Nanobody variants against the phosphocarrier protein HPr

The target was the phosphocarrier protein HPr from Eubacteriales.

Target sequence: MYRYETAVKNPTGLHARPASQMTQLCKKFSDNIALVCGTNRVNPKSIISILSAGIKQGTAVTVEVEGENEEAVCMQIVSLIENLTD

Starting nanobody, numbered sequentially rather than by an antibody scheme: QVQLVESGGGSVQAGGSLRLSCVASGDIFNIYFYGWFRQAPGKEREGVAALDLELDATYYADSVKGRFTVSLDNAKNTVYLQMNSLKPEDTALYYCAADGDYLDSSGRKRTENYWGQGTQVTVSA

Predicted starting complex, target first:
């Protein structure tokens, strides 16, 4: 398993448009992926799961990936989070 | 400003159906996303269904797939949640939500999130 902690900095957080971008990226990978926010464990391959978590601007998020290419997959997801503008 | 008003909630026996309505009014032309959420007593709010107008796509929680259908009537600016084969675990306060874009006074794009006050759905065994 590979883990990396980052933060959501964009104004809308992981809601609506950013949530759709996250889901589209994560579905490309067969790896097991989770976003961990406090006590919430979120499946980023499910837009409804992301929206239910209510991840807002300023939220610390740990990206967890388990699979054959877990570090490279994790860092792509982290890059998406850190480059959100919406 | 956008206002969302839910209706159509009520009591029904398990196996029954209800249709929830969410009427959107105000500055609605830049809404790009609608969602239905629910909150049962003692539980956290969860997403139920969503309609992404930019991608022309619908989404559902696994617990409601095949039973619930979200749709939009543009002529009435009304989002529906058709709920079939209702179960006691569907008992909750159901909320409509919307996201819309608009320009602020400085010309910057803003995304705003709007919520209704909710409509109660109660499903008895």
């Amino acid at each position: 398993m590979y883990r990396y902690e980052t933060a959501v900095k964009n104004p809308t957080g992981l809601h609506a448009r950013p949530a759709s971008q996250m889901t589209q990226l994560c579905k490309k990978f067969s790896d097991n992926i989770a976003l961990v926010c406090g006590t919430n464990r979120v499946n980023p391959k499910s837009i409804i799961s992301i929206l239910s978590a209510g991840i807002k601007q300023g939220t610390a998020v740990t990206v967890e990936v388990e699979g054959e290419n877990e570090e490279a997959v994790c860092m792509q997801i982290v890059s998406l989070i850190e480059n959100l503008t919406d | 400003q956008v206002q969302l008003v839910e209706s159509g909630g009520g009591s029904v026996q398990a196996g029954g159906s209800l249709r929830l309505s969410c009427v959107a009014s105000g500055d609605i032309f830049n809404i790009y996303f609608y969602g239905w959420f629910r909150q049962a007593p003692g539980k956290e709010r969860e997403g139920v269904a969503a309609l992404d107008l930019e991608l022309d796509a619908t989404y559902y929680a696994d617990s409601v797939k095949g039973r619930f259908t979200v749709s939009l009537d543009n002529a009435k600016n009304t989002v529906y949640l058709q709920m079939n084969s209702l179960k006691p675990e569907d008992t909750a306060l159901y909320y409509c939500a919307a996201d819309g874009d608009y320009l602020d006074s400085s010309g910057r794009k803003r995304t705003e999130n709007y919520w209704g006050q909710g409509t109660q759905v109660t499903v008895s065994a």

All structures and binding outcomes described here were predicted by a model, and none was measured.

1. The mutation Y32→F, in CDR1 of the binder, came out behind the starting design in the prediction. Y32 had rested against A16 and R17 of the target, whereas the variant could not be placed on HPr with confidence. Phenylalanine keeps the ring and lacks only the hydroxyl, so that group may have helped position the residue beside the polar arginine. The starting design remained the running best.

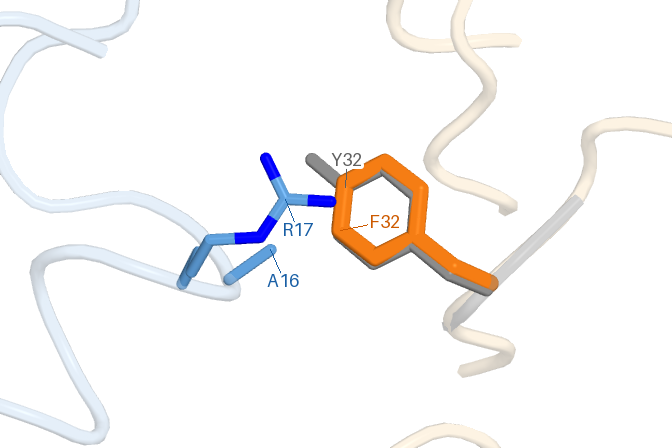
Y32→F near target A16 and R17, with the variant overlaid on the earlier pose, the old side chain in gray, the new one in orange and target residues in blue. Each close-up shows one of several predicted models, with close polar atoms joined by dashes; the discussion ignores those that don't recur across predictions.

2. The next variant paired I28→T with Y32→F, both in CDR1, and was less likely to bind, by the model. Binder I28 had made no lasting contact with the target, while Y32 had leaned on target A16 and R17. No reliable pose emerged. Since Y32→F alone had fared similarly, the threonine evidently offered no rescue, and the pair was dropped.

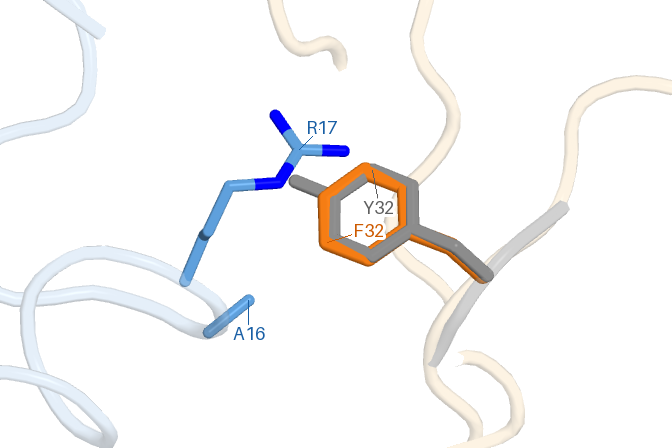
Y32→F beside target A16 and R17, with the variant superposed on the earlier pose.

3. Combining Y32→W and F33→L in CDR1 gave a large predicted loss. The original rings had flanked target A16, with Y32 also reaching R17 and F33 reaching L51, and without them the binding geometry became uncertain. Tryptophan may have been too bulky, or leucine too small to cover the same nonpolar surface, but the two effects could not be separated. Neither mutation was kept.

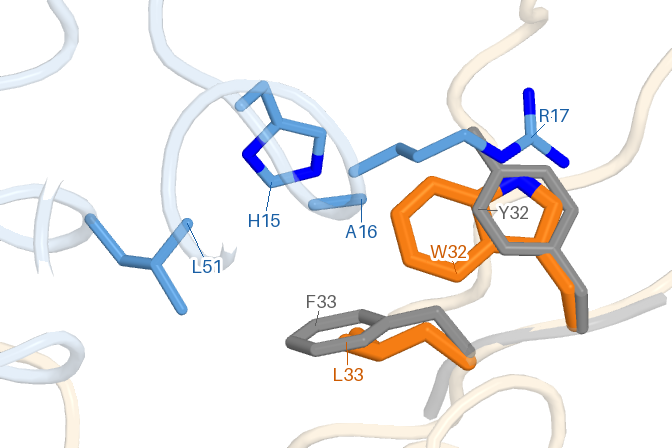
Y32→W and F33→L, overlaid on the earlier pose, with target H15, A16, R17 and L51.

4. F29→S, also in CDR1, left the prediction essentially unchanged. Neither the phenylalanine nor the serine held a steady contact with HPr, which probably explains why so great a change in size and polarity mattered so little. The running best retained F29.

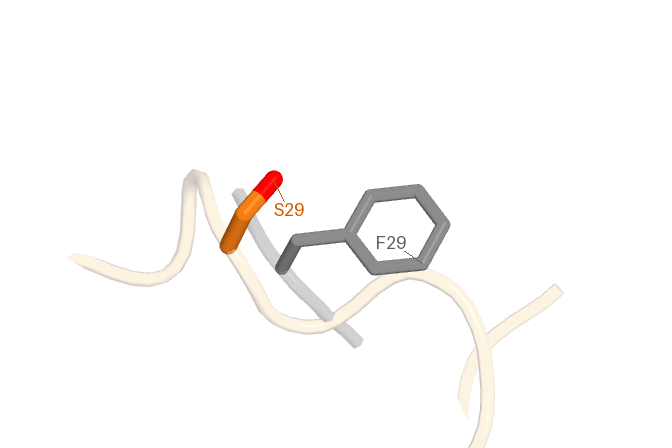
F29→S, with no target residue near enough to be drawn.

5. With D99→T and N113→K in CDR3, the variant came out level with the running best in the calculation. Binder T99 reproduced what the aspartate had done, hydrogen bonding to target H15 and lying against H15 and A16. K113 preserved the asparagine's hydrogen bond to H15 and added some packing on it. This target loop seemed to accept different polar partners, although opposing effects could have cancelled. The mutations were not carried forward.

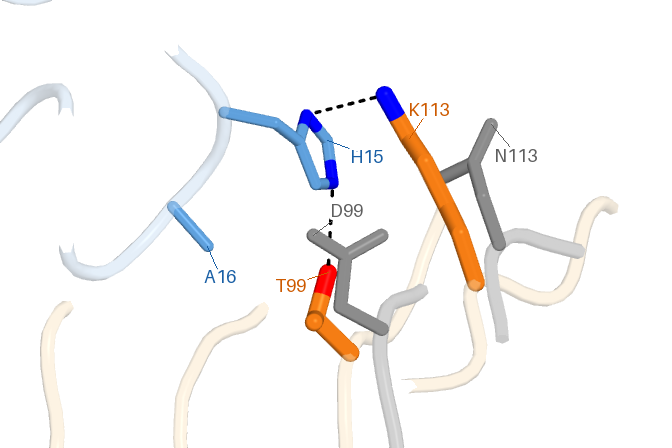
D99→T and N113→K with target H15 and A16.

6. Y32→H in CDR1 together with D99→E in CDR3 was disfavored by the calculation. The binder's contacts from Y32 to target A16 and R17, and from D99 to H15 and A16, gave way to an ill-defined pose. Histidine offers a smaller, more polar ring, and glutamate carries the same charge as aspartate on a longer arm. Either could have disturbed the fit around A16, and both were set aside.

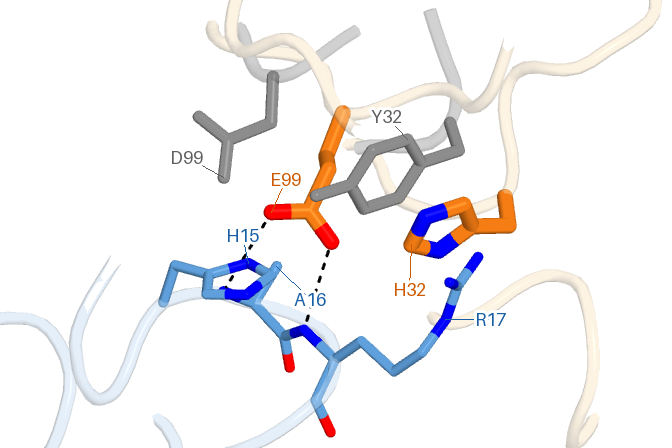
D99→E and Y32→H with target H15, A16 and R17.

7. On its own, Y32→Q was predicted to destabilize the complex severely. Glutamine can form hydrogen bonds, but it has no flat aromatic face to lay against target A16 and R17, and the model found no convincing placement for the variant. The loss exceeded that with phenylalanine, suggesting that the ring mattered in addition to the hydroxyl. Y32 stayed.

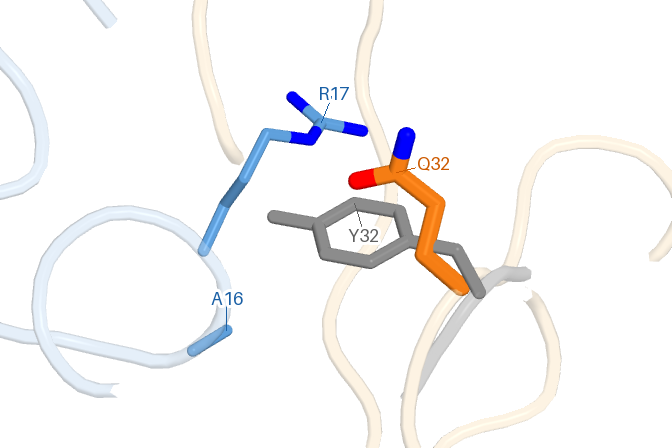
Y32→Q near target A16 and R17, with the variant laid over the earlier pose.

8. In CDR2, E54→Y made the nanobody less likely to bind, by the model. The glutamate had formed a salt bridge with R17, on a helix of the target, and the tyrosine variant had no dependable pose. An aromatic ring can stack on arginine but cannot balance its charge, which was the probable shortcoming here. The mutation was rejected.

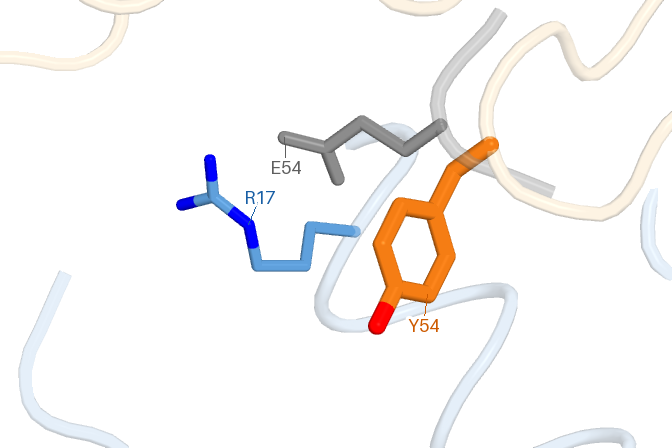
E54→Y with target R17.

9. D99→S in CDR3 produced a large predicted gain. The aspartate had hydrogen bonded to target H15 and pressed against H15 and A16, whereas serine only grazed those residues. The contacts alone therefore did not explain the result. One possibility is that a small, neutral side chain relieved crowding or avoided the cost of partly burying a charge. Threonine had also removed the charge without a gain, but it is bulkier and had been accompanied by another mutation. The S99 variant became the running best.

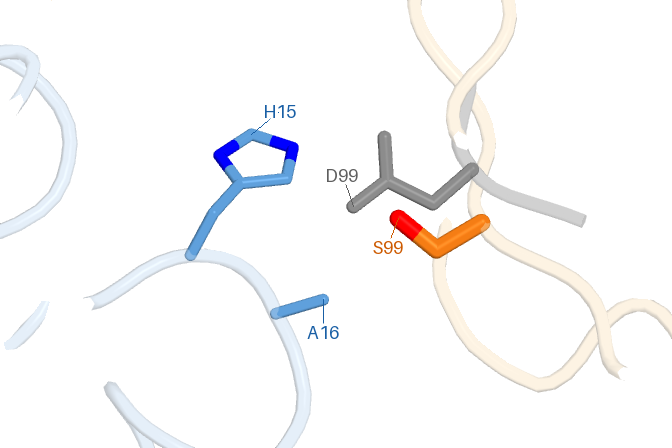
D99→S with target H15 and A16.

10. Made on this new background, L55→H in CDR2 came out behind in the prediction. The leucine had packed against target Q24, while the histidine formed a hydrogen bond to S20, a turn earlier on the same helix. A new hydrogen bond has to repay the loss of bonds to water, and this one apparently did not make up for the packing that was surrendered. L55 was retained.

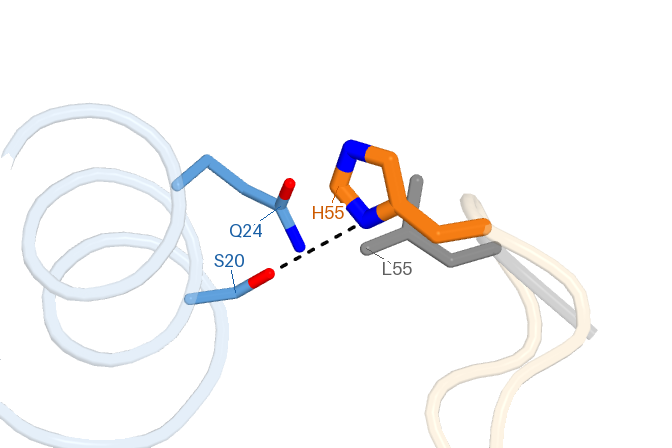
L55→H with target S20 and Q24.

11. The calculation strongly disfavored A50→Y in CDR2. The alanine had just brushed I48 and L51 of the target, and with tyrosine in its place the complex had no well-defined arrangement. Light contact need not mean spare room: the large ring probably could not fit between the nanobody and this hydrophobic helix. The running best was unchanged.

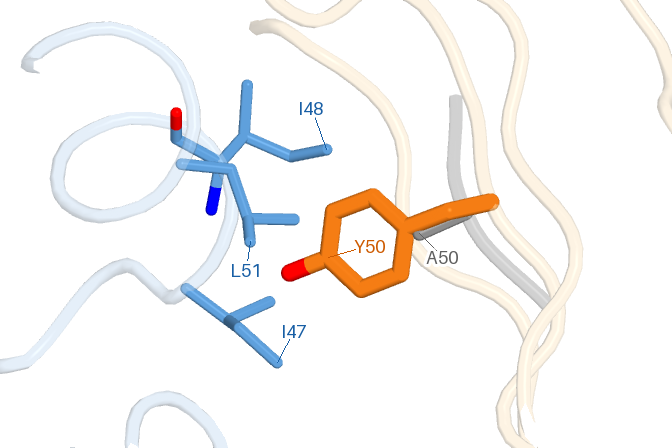
A50→Y, superposed on the earlier pose, with target I47, I48 and L51.

12. A variant carrying F33→I in CDR1 and Y59→I in CDR2 fell far behind in the prediction. Binder F33 had covered target A16 and L51, and Y59 had covered I47 and I48. The model could not dock the double mutant with confidence. Isoleucine is hydrophobic but shorter and branched near the backbone, so shape and reach may have counted for more than nonpolar character alone. Which replacement did the harm was unresolved, and neither was adopted.

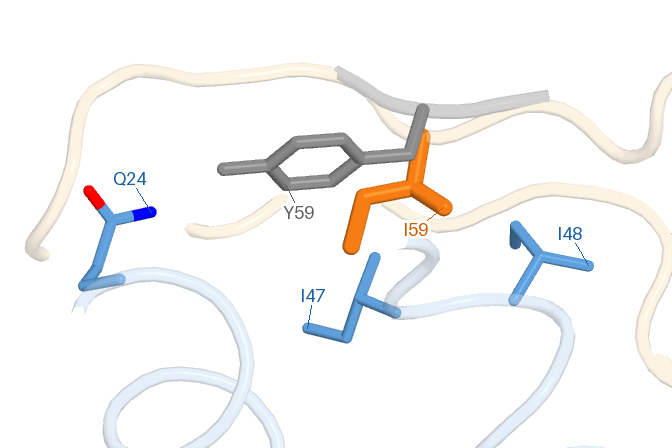
Y59→I, overlaid on the earlier pose, with target Q24, I47 and I48.

13. N113→H in CDR3 brought a large predicted loss. In the running best the asparagine packed against target H15, and the histidine did so too, leaving no obvious explanation in the contacts. Length alone seemed an unlikely cause, as lysine had been tolerated here alongside T99. The rigid ring may have fitted poorly beside the target's own histidine. N113 stayed in place.

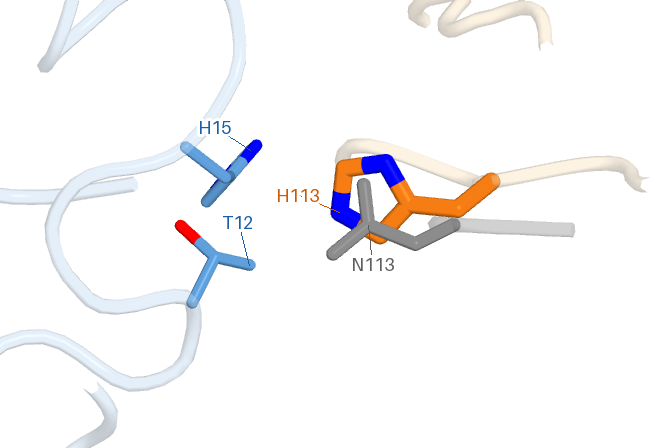
N113→H with target T12 and H15.

14. Y32→N in CDR1 and D52→G in CDR2 together left the nanobody much less likely to bind, by the model. The mutations removed both the ring that lay on target A16 and R17 and the carboxylate that hydrogen bonded to target S20, and no trustworthy pose remained. Other changes to Y32 had been costly by themselves, so the importance of D52 could not be judged. The variant was discarded.

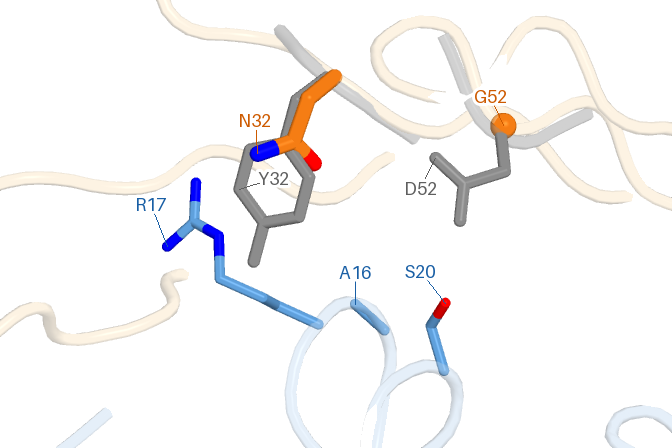
Y32→N and D52→G, laid over the earlier pose, with target A16, R17 and S20.

15. The CDR2 mutation E54→N was predicted to destabilize the complex greatly. Where glutamate had made a salt bridge to target R17, the shorter, neutral asparagine scarcely reached the arginine. Taken with the tyrosine result, this suggested that the position needed a negative charge on a side chain long enough to deliver it. The running best kept E54.

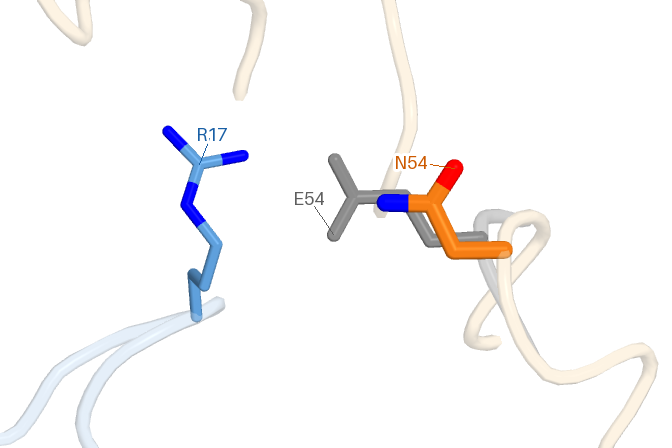
E54→N with target R17.

16. Y32→K in CDR1 was heavily disfavored by the calculation. The tyrosine's packing on target A16 and R17 was replaced by an uncertain pose. Like glutamine, lysine lacks the ring, and it would also bring a positive charge close to the arginine, which may have added repulsion. It was not carried forward.

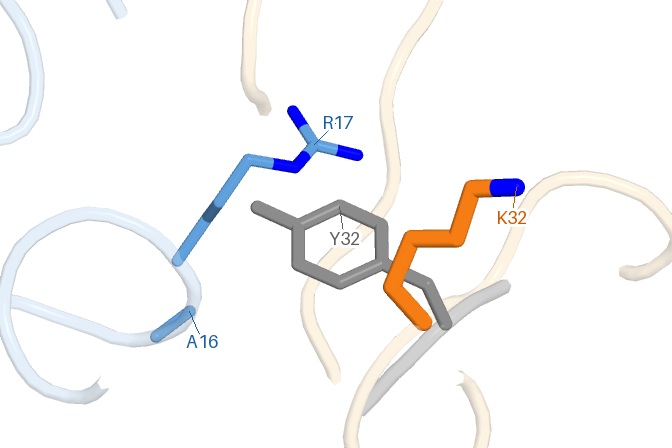
Y32→K near target A16 and R17, with the variant superposed on the earlier pose.

17. I28→T in CDR1 combined with G100→A in CDR3 came out ahead in the prediction. Neither position touched the target consistently, before or after, so direct contacts did not account for the gain. Alanine might have stiffened CDR3, or threonine might have better suited a position open to water. Neither mutation was tested alone, and the credit belonged to the pair. Both joined S99 in the new running best.

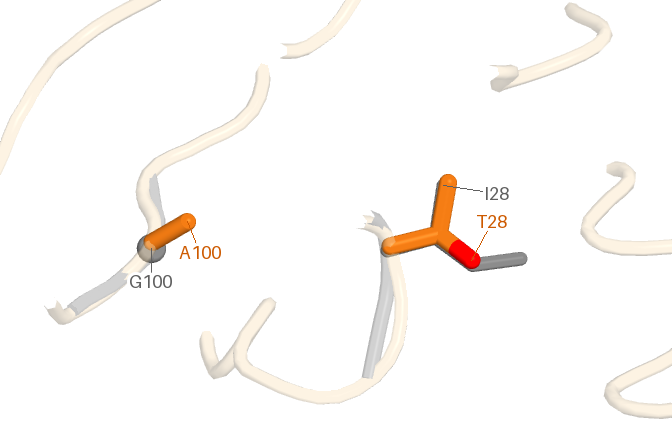
I28→T and G100→A, with no target residue close enough to be shown.

18. For Y32→D in CDR1 with A50→I in CDR2, the predicted loss was large. Binder Y32 had lain against target A16 and R17, and A50 had lightly touched I48 and L51. The variant could not be positioned reliably. Aspartate might seem a natural partner for arginine, and isoleucine for a hydrophobic patch, but one removed the ring and the other added bulk where tyrosine had already fared badly. Either could have been responsible, and neither was kept.

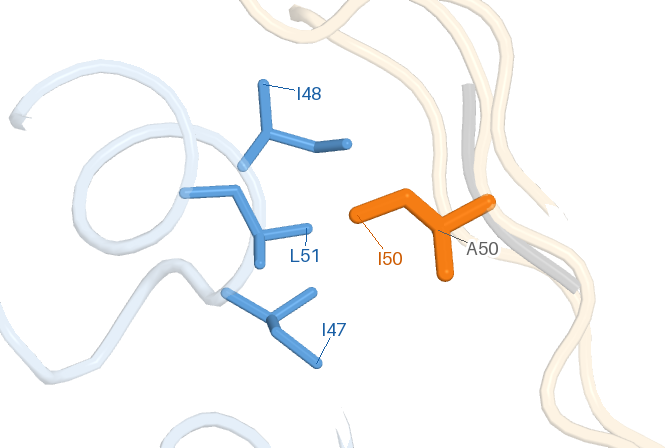
A50→I, overlaid on the earlier pose, with target I47, I48 and L51.

The best design overall was variant 17, which carried I28→T, D99→S and G100→A. It came out far ahead of the starting nanobody in the prediction, although its modelled interface was only moderately confident.

Final sequence: QVQLVESGGGSVQAGGSLRLSCVASGDTFNIYFYGWFRQAPGKEREGVAALDLELDATYYADSVKGRFTVSLDNAKNTVYLQMNSLKPEDTALYYCAASADYLDSSGRKRTENYWGQGTQVTVSA

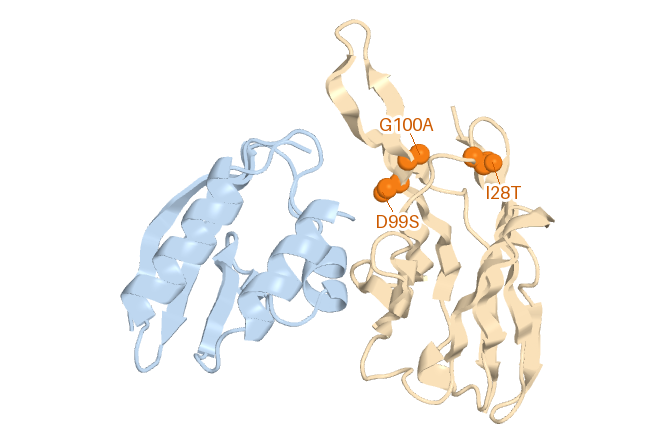
The whole final complex, with the target in pale blue, the binder in pale orange and the side chains that differ from the start as orange spheres.

Around target A16 and R17, the predictions favored an aromatic ring and acidic partners. Binder Y32 supplied the ring, and every variant that replaced it fell behind, even with phenylalanine. E54 and D101 formed salt bridges to R17, and neutral replacements for E54 were disfavored. Binder K109 placed a like charge near R17, but the effect of removing it was not tested.

On the hydrophobic surface formed by target I47, I48 and L51, the predictions favored keeping the aromatic F33 and Y59, with a small alanine at binder position 50, though F33 and Y59 were changed only in double mutants. The framework also contributed, with F37 against target H15 and L51 and the G47 backbone hydrogen bonded to target S52. Further along the R17 helix, binder D52 hydrogen bonded to S20, and leucine was preferred to histidine at position 55, against Q24.

Beside target H15, the predictions favored a small, neutral serine at binder position 99 and asparagine over histidine at 113, while T111 rested on target T12 and D86. The T28 and A100 pair helped without steady contact. The changes to avoid, by the model, were replacing the interface's aromatic rings, neutralizing E54, enlarging A50 and trading the packing of L55 for a hydrogen bond.